Biochemist: The target is an eotaxin-like protein from flatfish (Pleuronectoidei): MLCTLLLAPGPVDPNILYVIEMCGGVHAEVVVDCCLSTTDKFFPLIRIESYKLQEAGQGCDISATVFITKTEKTVCIVHPTEENKKTKWVQTHIEYLEKKKKKAEKSS

The starting nanobody, numbered sequentially, is: EVKLVESGGGLVQPGGSLRLSCAASGSFSSYYSVGWYRQTPGKQRDLVADIYIHGEIFYGDSVKGRFTISRDNTKNTVYLQMNSLKPEDTAVYYCYGADTIYGSYWGQGTQVTVSS

Here is the predicted structure of the unmutated complex.
């Protein structure tokens, strides 16, 4: 039985690559989501549910902050290590989201 | 429990000014974001002004240069100075805060009406 690995772009967001692994009647689905570009435009904290960091050279071509909205959409923002006075809010958003996550874990 | 109470809304003529206040029942020092959003019927709340814990301030594009946000941590109050008001500024204005413990809070809103 041969395992087959497929890479396919998602039908909704071209920044999402789906990895589908098919091995002997067992199906595994791995989603690789890559921002292709970023913006430094302010995006309000109230609309953000969570975040992840995208690092260039680890499956994606560029580094980015990926904010996930409360409506489950992604917003591609400059990486927090880009030193720019106009983008300090990105680090502040991350700080808030990390502290909120840590508090929720303690309440369990 | 945190409560946010807005005041200062009302009726004003085009070109006029208003100052909104938002008083918090707790300390603003733990708030990562405090600010003002506005809403017209049938639409979602739009950013007016936001001030962050580290001092950064952001305005909605339609209010830049006309509105000024400030805060007084000793009074646990955030202010919105609204100058050169236009009919398009007519909305319910909500105070908003995001603290580190319980997330985000909204006030009850205050009506601002700009009409001749």
């Amino acid at each position: 039985m041969l395992c087959t690995l497929l890479l396919a772009p998602g039908p909704v967001d071209p920044n999402i690559l789906y990895v589908i692994e098919m091995c002997g009647g067992v199906h595994a689905e791995v989603v690789v989501d890559c921002c292709l570009s970023t913006t430094d435009k302010f995006f309000p904290l109230i609309r953000i549910e969570s975040y992840k960091l995208q690092e260039a050279g680890q499956g994606c071509d560029i580094s980015a902050t990926v904010f996930i909205t409360k409506t489950e959409k992604t917003v591609c923002i400059v990486h927090p290590t880009e030193e720019n006075k106009k983008t300090k809010w990105v680090q502040t958003h991350i700080e808030y989201l990390e502290k909120k996550k840590k508090k929720a874990e303690k309440s369990s | 429990e945190v409560k946010l109470v807005e005041s200062g809304g009302g009726l004003v003529q085009p070109g006029g000014s208003l100052r909104l206040s938002c008083a918090a029942s707790g300390s603003f020092s733990s708030y990562y974001s405090v600010g003002w959003y506005r809403q017209t019927p049938g639409k979602q709340r739009d950013l007016v002004a936001d001030i962050y814990i580290h001092g950064e301030i952001f305005y909605g594009d339609s209010v830049k240069g006309r509105f000024t946000i400030s805060r007084d941590n000793t009074k646990n109050t955030v202010y919105l100075q609204m100058n050169s008001l236009k009919p398009e500024d007519t909305a319910v204005y909500y105070c908003y805060g995001a603290d580190t413990i319980y997330g985000s809070y909204w006030g009850q809103g205050t009506q601002v009406t700009v009409s001749s």

Where does it sit?

Structural biologist: On a site combining the target's hydrophobic F42, L45 and I46 with a helix running from W89 to K103, with several lysines nearby. All structures and binding changes here are computed, not measured.

Biochemist: Does Y32M+F58Y+D99H reduce binding?

Structural biologist: Yes, predicted binding falls. CDR1's Y32 starts out hydrogen-bonded to target E95 and K99, which methionine's side chain cannot match. The candidate has no reliable pose, so its effect on contacts is unknown.

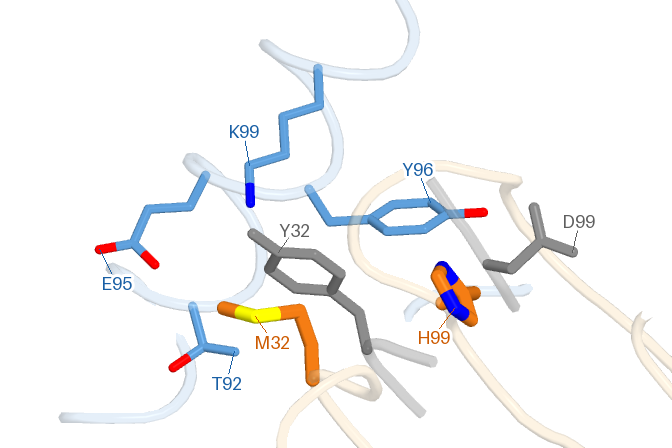
Y32M and D99H near target T92, E95, Y96 and K99, with old side chains gray, new ones orange and target residues blue. Dashes in these pictures mark polar contacts in a single prediction; the text goes by what most predictions agree on, which may be fewer bonds.

Biochemist: Would Y52R strengthen the grip?

Structural biologist: No, the modelled grip is far weaker. CDR2's Y52 lies against target F42, T92 and H93. Arginine cannot be placed confidently; its charge probably suits this partly aromatic patch poorly.

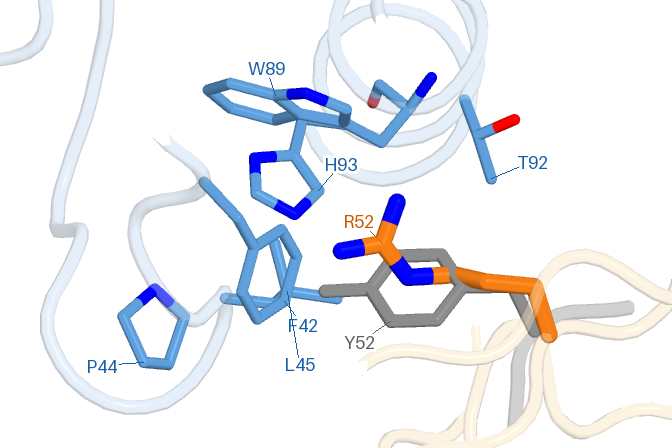
Y52R, laid onto the earlier pose, near target F42, L45, W89 and H93.

Biochemist: Does I53F+F58Y+T100F bind more tightly than the running best?

Structural biologist: No, predicted binding is weaker. Binder I53 and T100 only graze the target helix, while F58 rests on target F42 and W89. The new pose is too uncertain to identify a culprit.

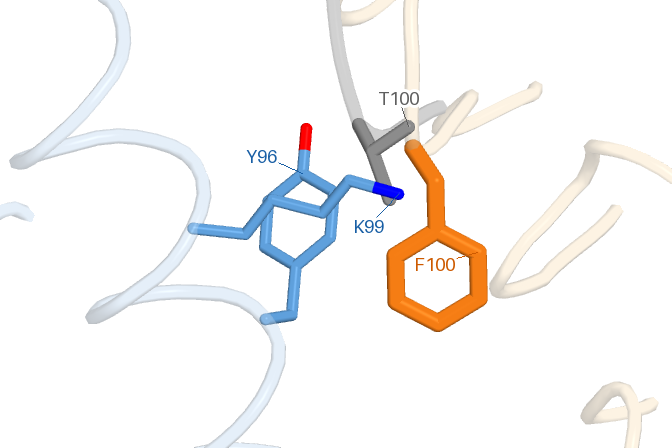
T100F beside target Y96 and K99.

Biochemist: I only have budget for improvements. Does E56D+F58Y+T100F qualify?

Structural biologist: It doesn't; computed binding goes down. Binder D56 forms a salt bridge with target K88, Y58 keeps its aromatic partners, and F100 meets target Y96 and K99. However, E56's hydrogen bond to the target W89 backbone disappears, and binder Y32 shifts from target E95 and K99 toward L45. Those changes may outweigh the gains.

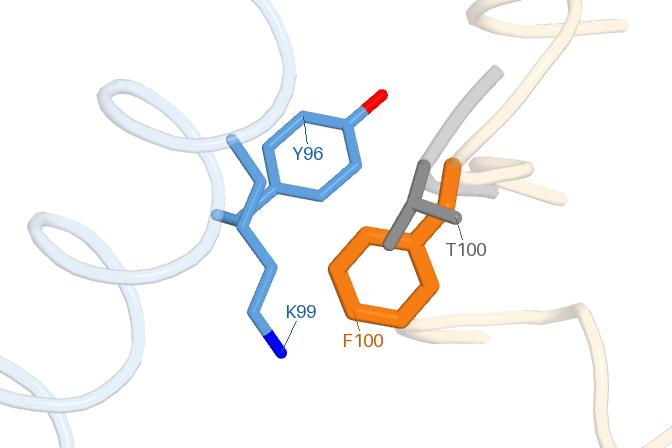
T100F with target Y96 and K99.

Biochemist: Does Y32V+F58L+Y96V improve binding?

Structural biologist: No, the prediction is much worse, with no dependable pose. Each substitution removes an interface ring, including binder Y96 against target I46. The smaller replacements plausibly leave gaps.

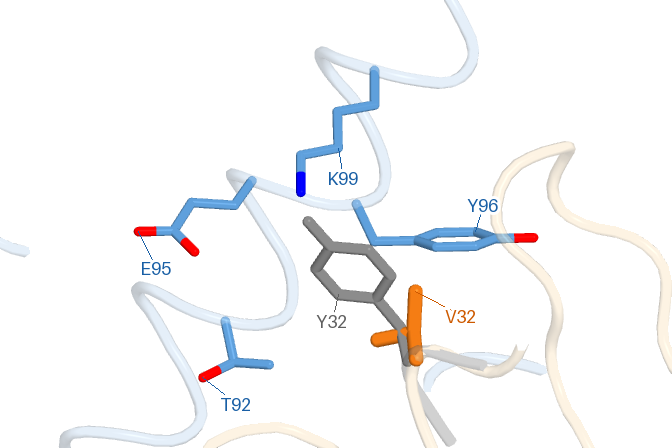
Y32V near target T92, E95, Y96 and K99.

Biochemist: Does A98V improve binding, or is it a liability?

Structural biologist: It improves predicted binding and becomes the running best. In CDR3, alanine reaches only target Y96, whereas valine also reaches L45 and I46, apparently filling hydrophobic space. Framework Y37 gains a hydrogen bond to target R47, though binder Y96 loses its bond to the target I46 backbone.

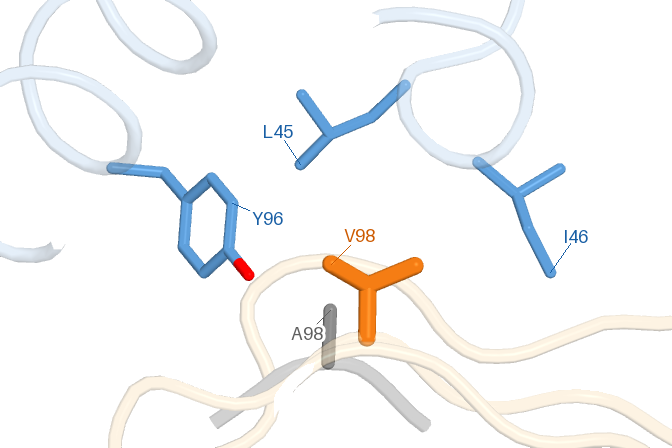
A98V among target L45, I46 and Y96.

Biochemist: Does E56L reduce binding?

Structural biologist: Yes, sharply in the model, and the pose becomes uncertain. CDR2's E56 lies against target K88, so leucine may forfeit a useful attraction to that lysine.

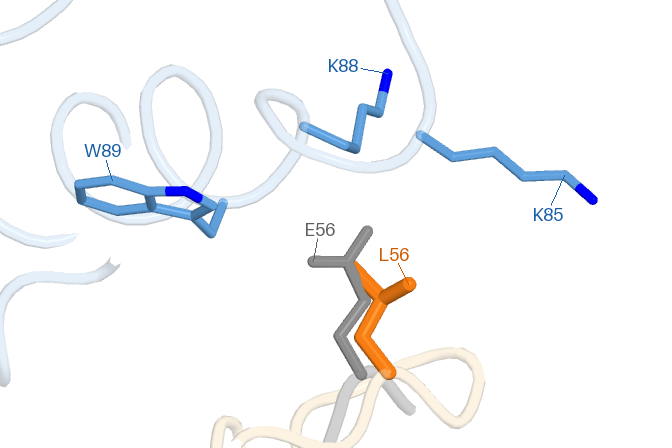
E56L near target K85, K88 and W89.

Biochemist: Would D99T strengthen the grip?

Structural biologist: No, the predicted grip weakens greatly. Binder position 99 loses its backbone hydrogen bond to target Y96, and binder Y37 loses its bond to target R47. Threonine has the same backbone, so I suspect a shift in how the loop sits.

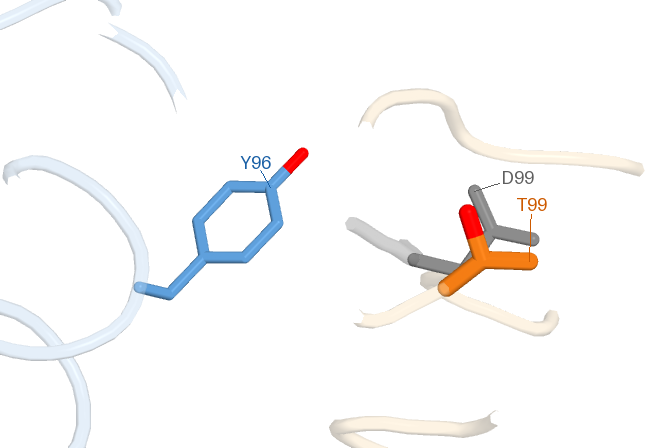
D99T beside target Y96.

Biochemist: Does I53F+Y102F+S104D bind more tightly than the running best?

Structural biologist: No, computed binding is far weaker. Beforehand, binder Y102 has no lasting target contact, and S104 hydrogen-bonds to target K70. Without a trustworthy new pose, the drop is unexplained.

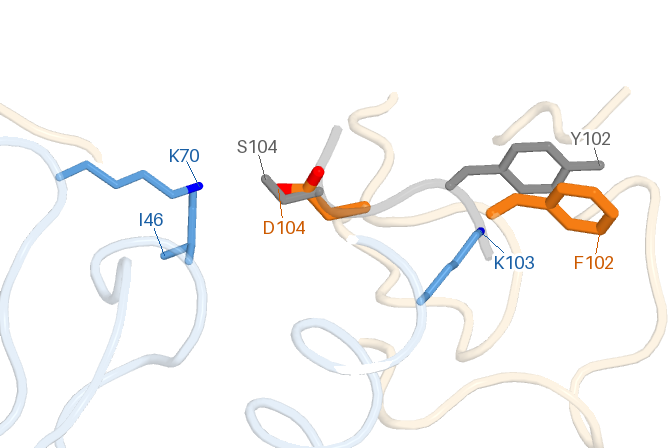
S104D and Y102F near target I46, K70 and K103.

Biochemist: Is E56D alone worth my budget?

Structural biologist: It isn't; predicted binding falls steeply. Aspartate keeps the charge but now scarcely reaches target K88, and hydrogen bonds from binder Y32 and Y37 disappear. Glutamate's length seems to matter along with its charge.

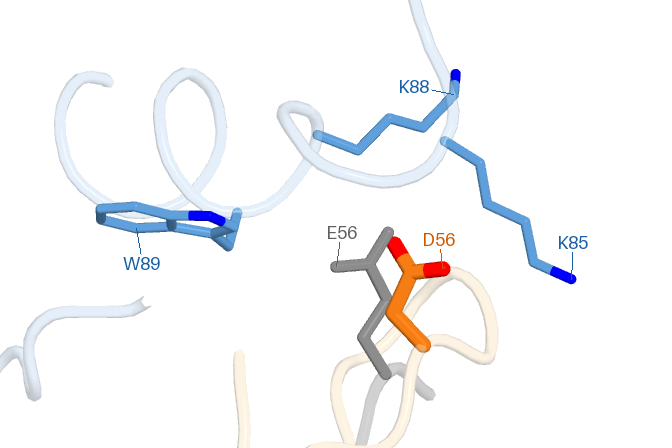
E56D near target K85, K88 and W89.

Biochemist: Does Y52L+D99T+S104D improve binding?

Structural biologist: Yes, in the prediction, and all three join A98V in the running best. Binder L52 gives up tyrosine's hydrogen bonds but still touches target F42, W89 and H93. T99 keeps the backbone bond to target Y96 this time, and D104 turns serine's hydrogen bond with target K70 into a salt bridge. That pairing may help, but the credit is shared. D99T hurts alone, so context matters.

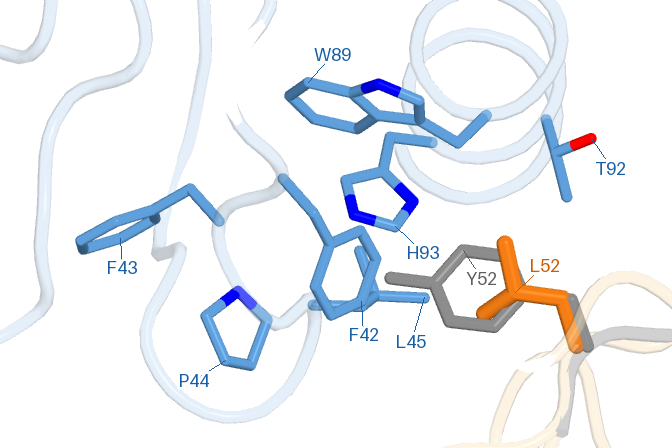
Y52L near target F42, L45, W89, T92 and H93.

Biochemist: Is H54L+T99M+G103I an improvement or a liability?

Structural biologist: A large predicted liability. Leucine in CDR2 cannot keep H54's hydrogen bond to target E95, and binder Y32 loses E95 too. M99 retains its backbone bond, while I103 only brushes target Y96. Binder Y102 gains helix contacts, apparently too little compensation.

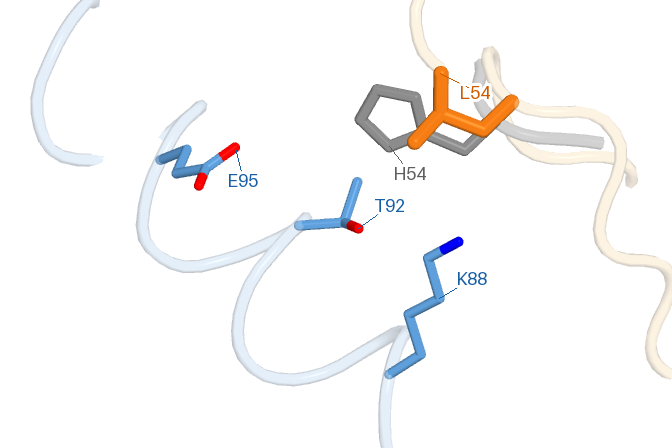
H54L near target K88, T92 and E95.

Biochemist: Does E56I+F58M+I101W reduce binding?

Structural biologist: Yes, modelled binding drops heavily. Binder I56 touches target K88 and W89, M58 still meets F42 and W89, and W101 remains marginal at K103. Losing the charge at 56, the ring at 58, or Y32's bonds to target E95 and K99 could each contribute.

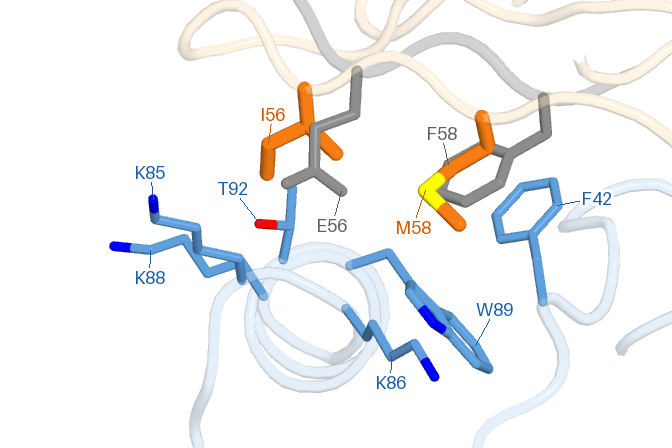
E56I and F58M near target F42, K88 and W89.

Biochemist: Would Y32V+F58W+Y96Q strengthen the grip?

Structural biologist: No, the expected grip is much weaker, and no pose is convincing. The binder loses tyrosines against the target's helix and I46, while tryptophan may crowd position 58. I cannot separate those effects.

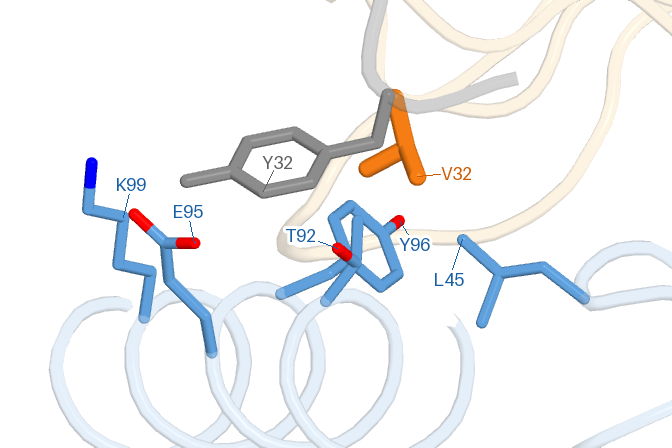
Y32V, laid onto the earlier pose, near target L45, T92, E95, Y96 and K99.

Biochemist: Does L52I+E56Q+T100M bind more tightly than the running best?

Structural biologist: No, predicted binding is weaker. Binder I52 loses target H93, and neutral Q56 trades K88 for a hydrogen bond to the target K85 backbone. M100 settles against target Y96, which seemingly fails to cover the losses.

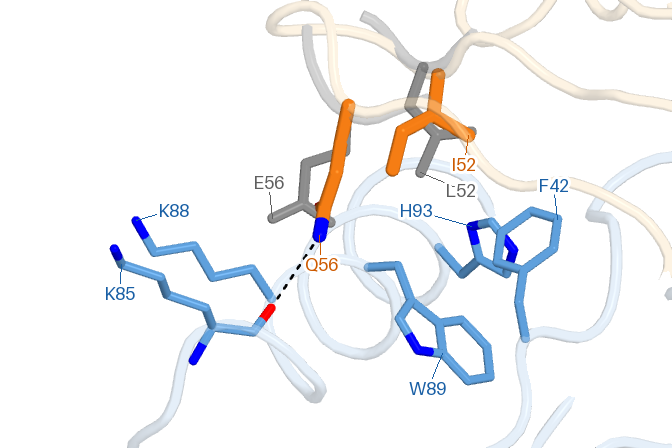
L52I and E56Q near target F42, K85, K88, W89 and H93.

Biochemist: Does I53F qualify for my budget?

Structural biologist: It doesn't; computed binding declines. Like isoleucine, this CDR2 phenylalanine only skims target T92, now brushing E95 too. The contacts don't explain the decline.

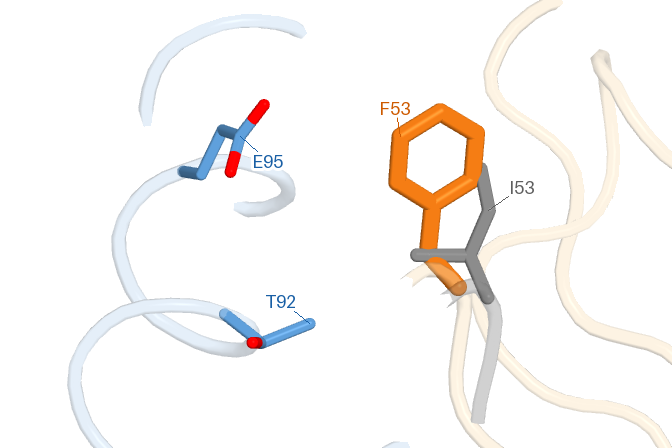
I53F beside target T92 and E95.

Biochemist: Does V34M+I53F+Y102F improve binding?

Structural biologist: Yes, predicted binding rises, and all three are kept. Binder F102, unlike its tyrosine predecessor, lies along target Y96, K99, K100 and K103, where a ring can rest on the lysines' hydrocarbon stems. F53 now presses on target T92. M34 makes no steady target contact but might reshape the loops. Binder Y32 shifts toward target L45 and H93, though that also happens in weaker candidates. Since I53F hurts alone, the gain appears to depend on its companions.

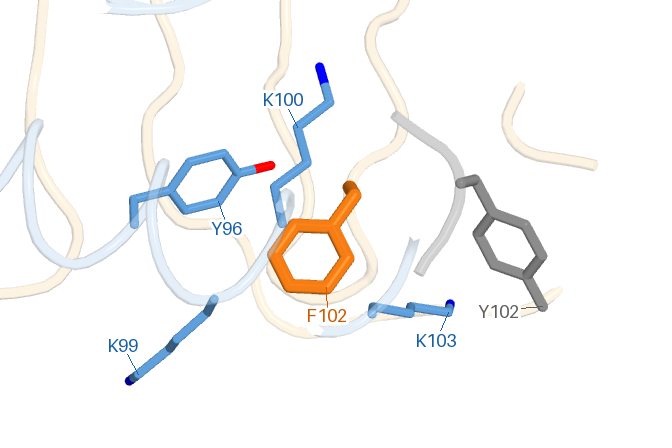
Y102F near target Y96, K99, K100 and K103, with the old binder laid onto the new pose.

Biochemist: Which design is best overall?

Structural biologist: This one, carrying V34M+Y52L+I53F+A98V+D99T+Y102F+S104D: EVKLVESGGGLVQPGGSLRLSCAASGSFSSYYSMGWYRQTPGKQRDLVADILFHGEIFYGDSVKGRFTISRDNTKNTVYLQMNSLKPEDTAVYYCYGVTTIFGDYWGQGTQVTVSS

It is predicted to bind far better than the start, with a confidently modelled interface.

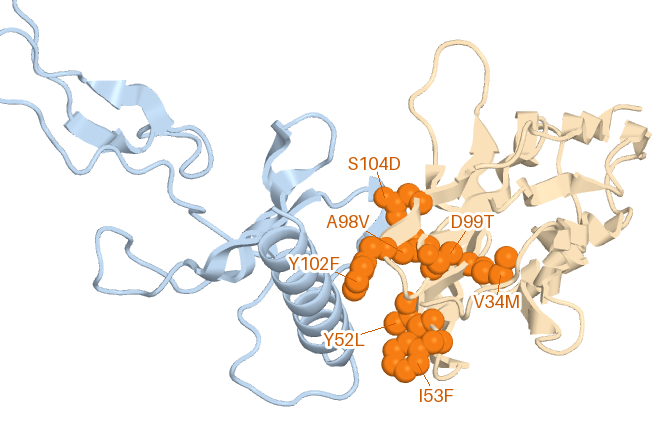
The final complex, with the target pale blue, the binder pale orange and side chains differing from the start as orange spheres.

Biochemist: So what does this target want from a binder?

Structural biologist: The predictions favor hydrophobic coverage with polar partners around it. Valine at binder 98 suits target L45, I46 and Y96, and is the only substitution that helps on its own. Binder Y96 and W106 also cover target I46, F58 covers F42 and W89, and Y32 and F102 line the helix. Around them, binder D104 pairs with target K70, D61 with K41, and Y37 hydrogen-bonds to R47.

They also favor keeping glutamate at binder 56, where every replacement comes in a weaker candidate, and avoiding arginine at 52, where tyrosine or leucine fits. Changing binder Y32, H54, F58 or Y96 looks risky, although that evidence comes only from combinations. D99T and I53F are best avoided alone, since each is favored only as part of a set.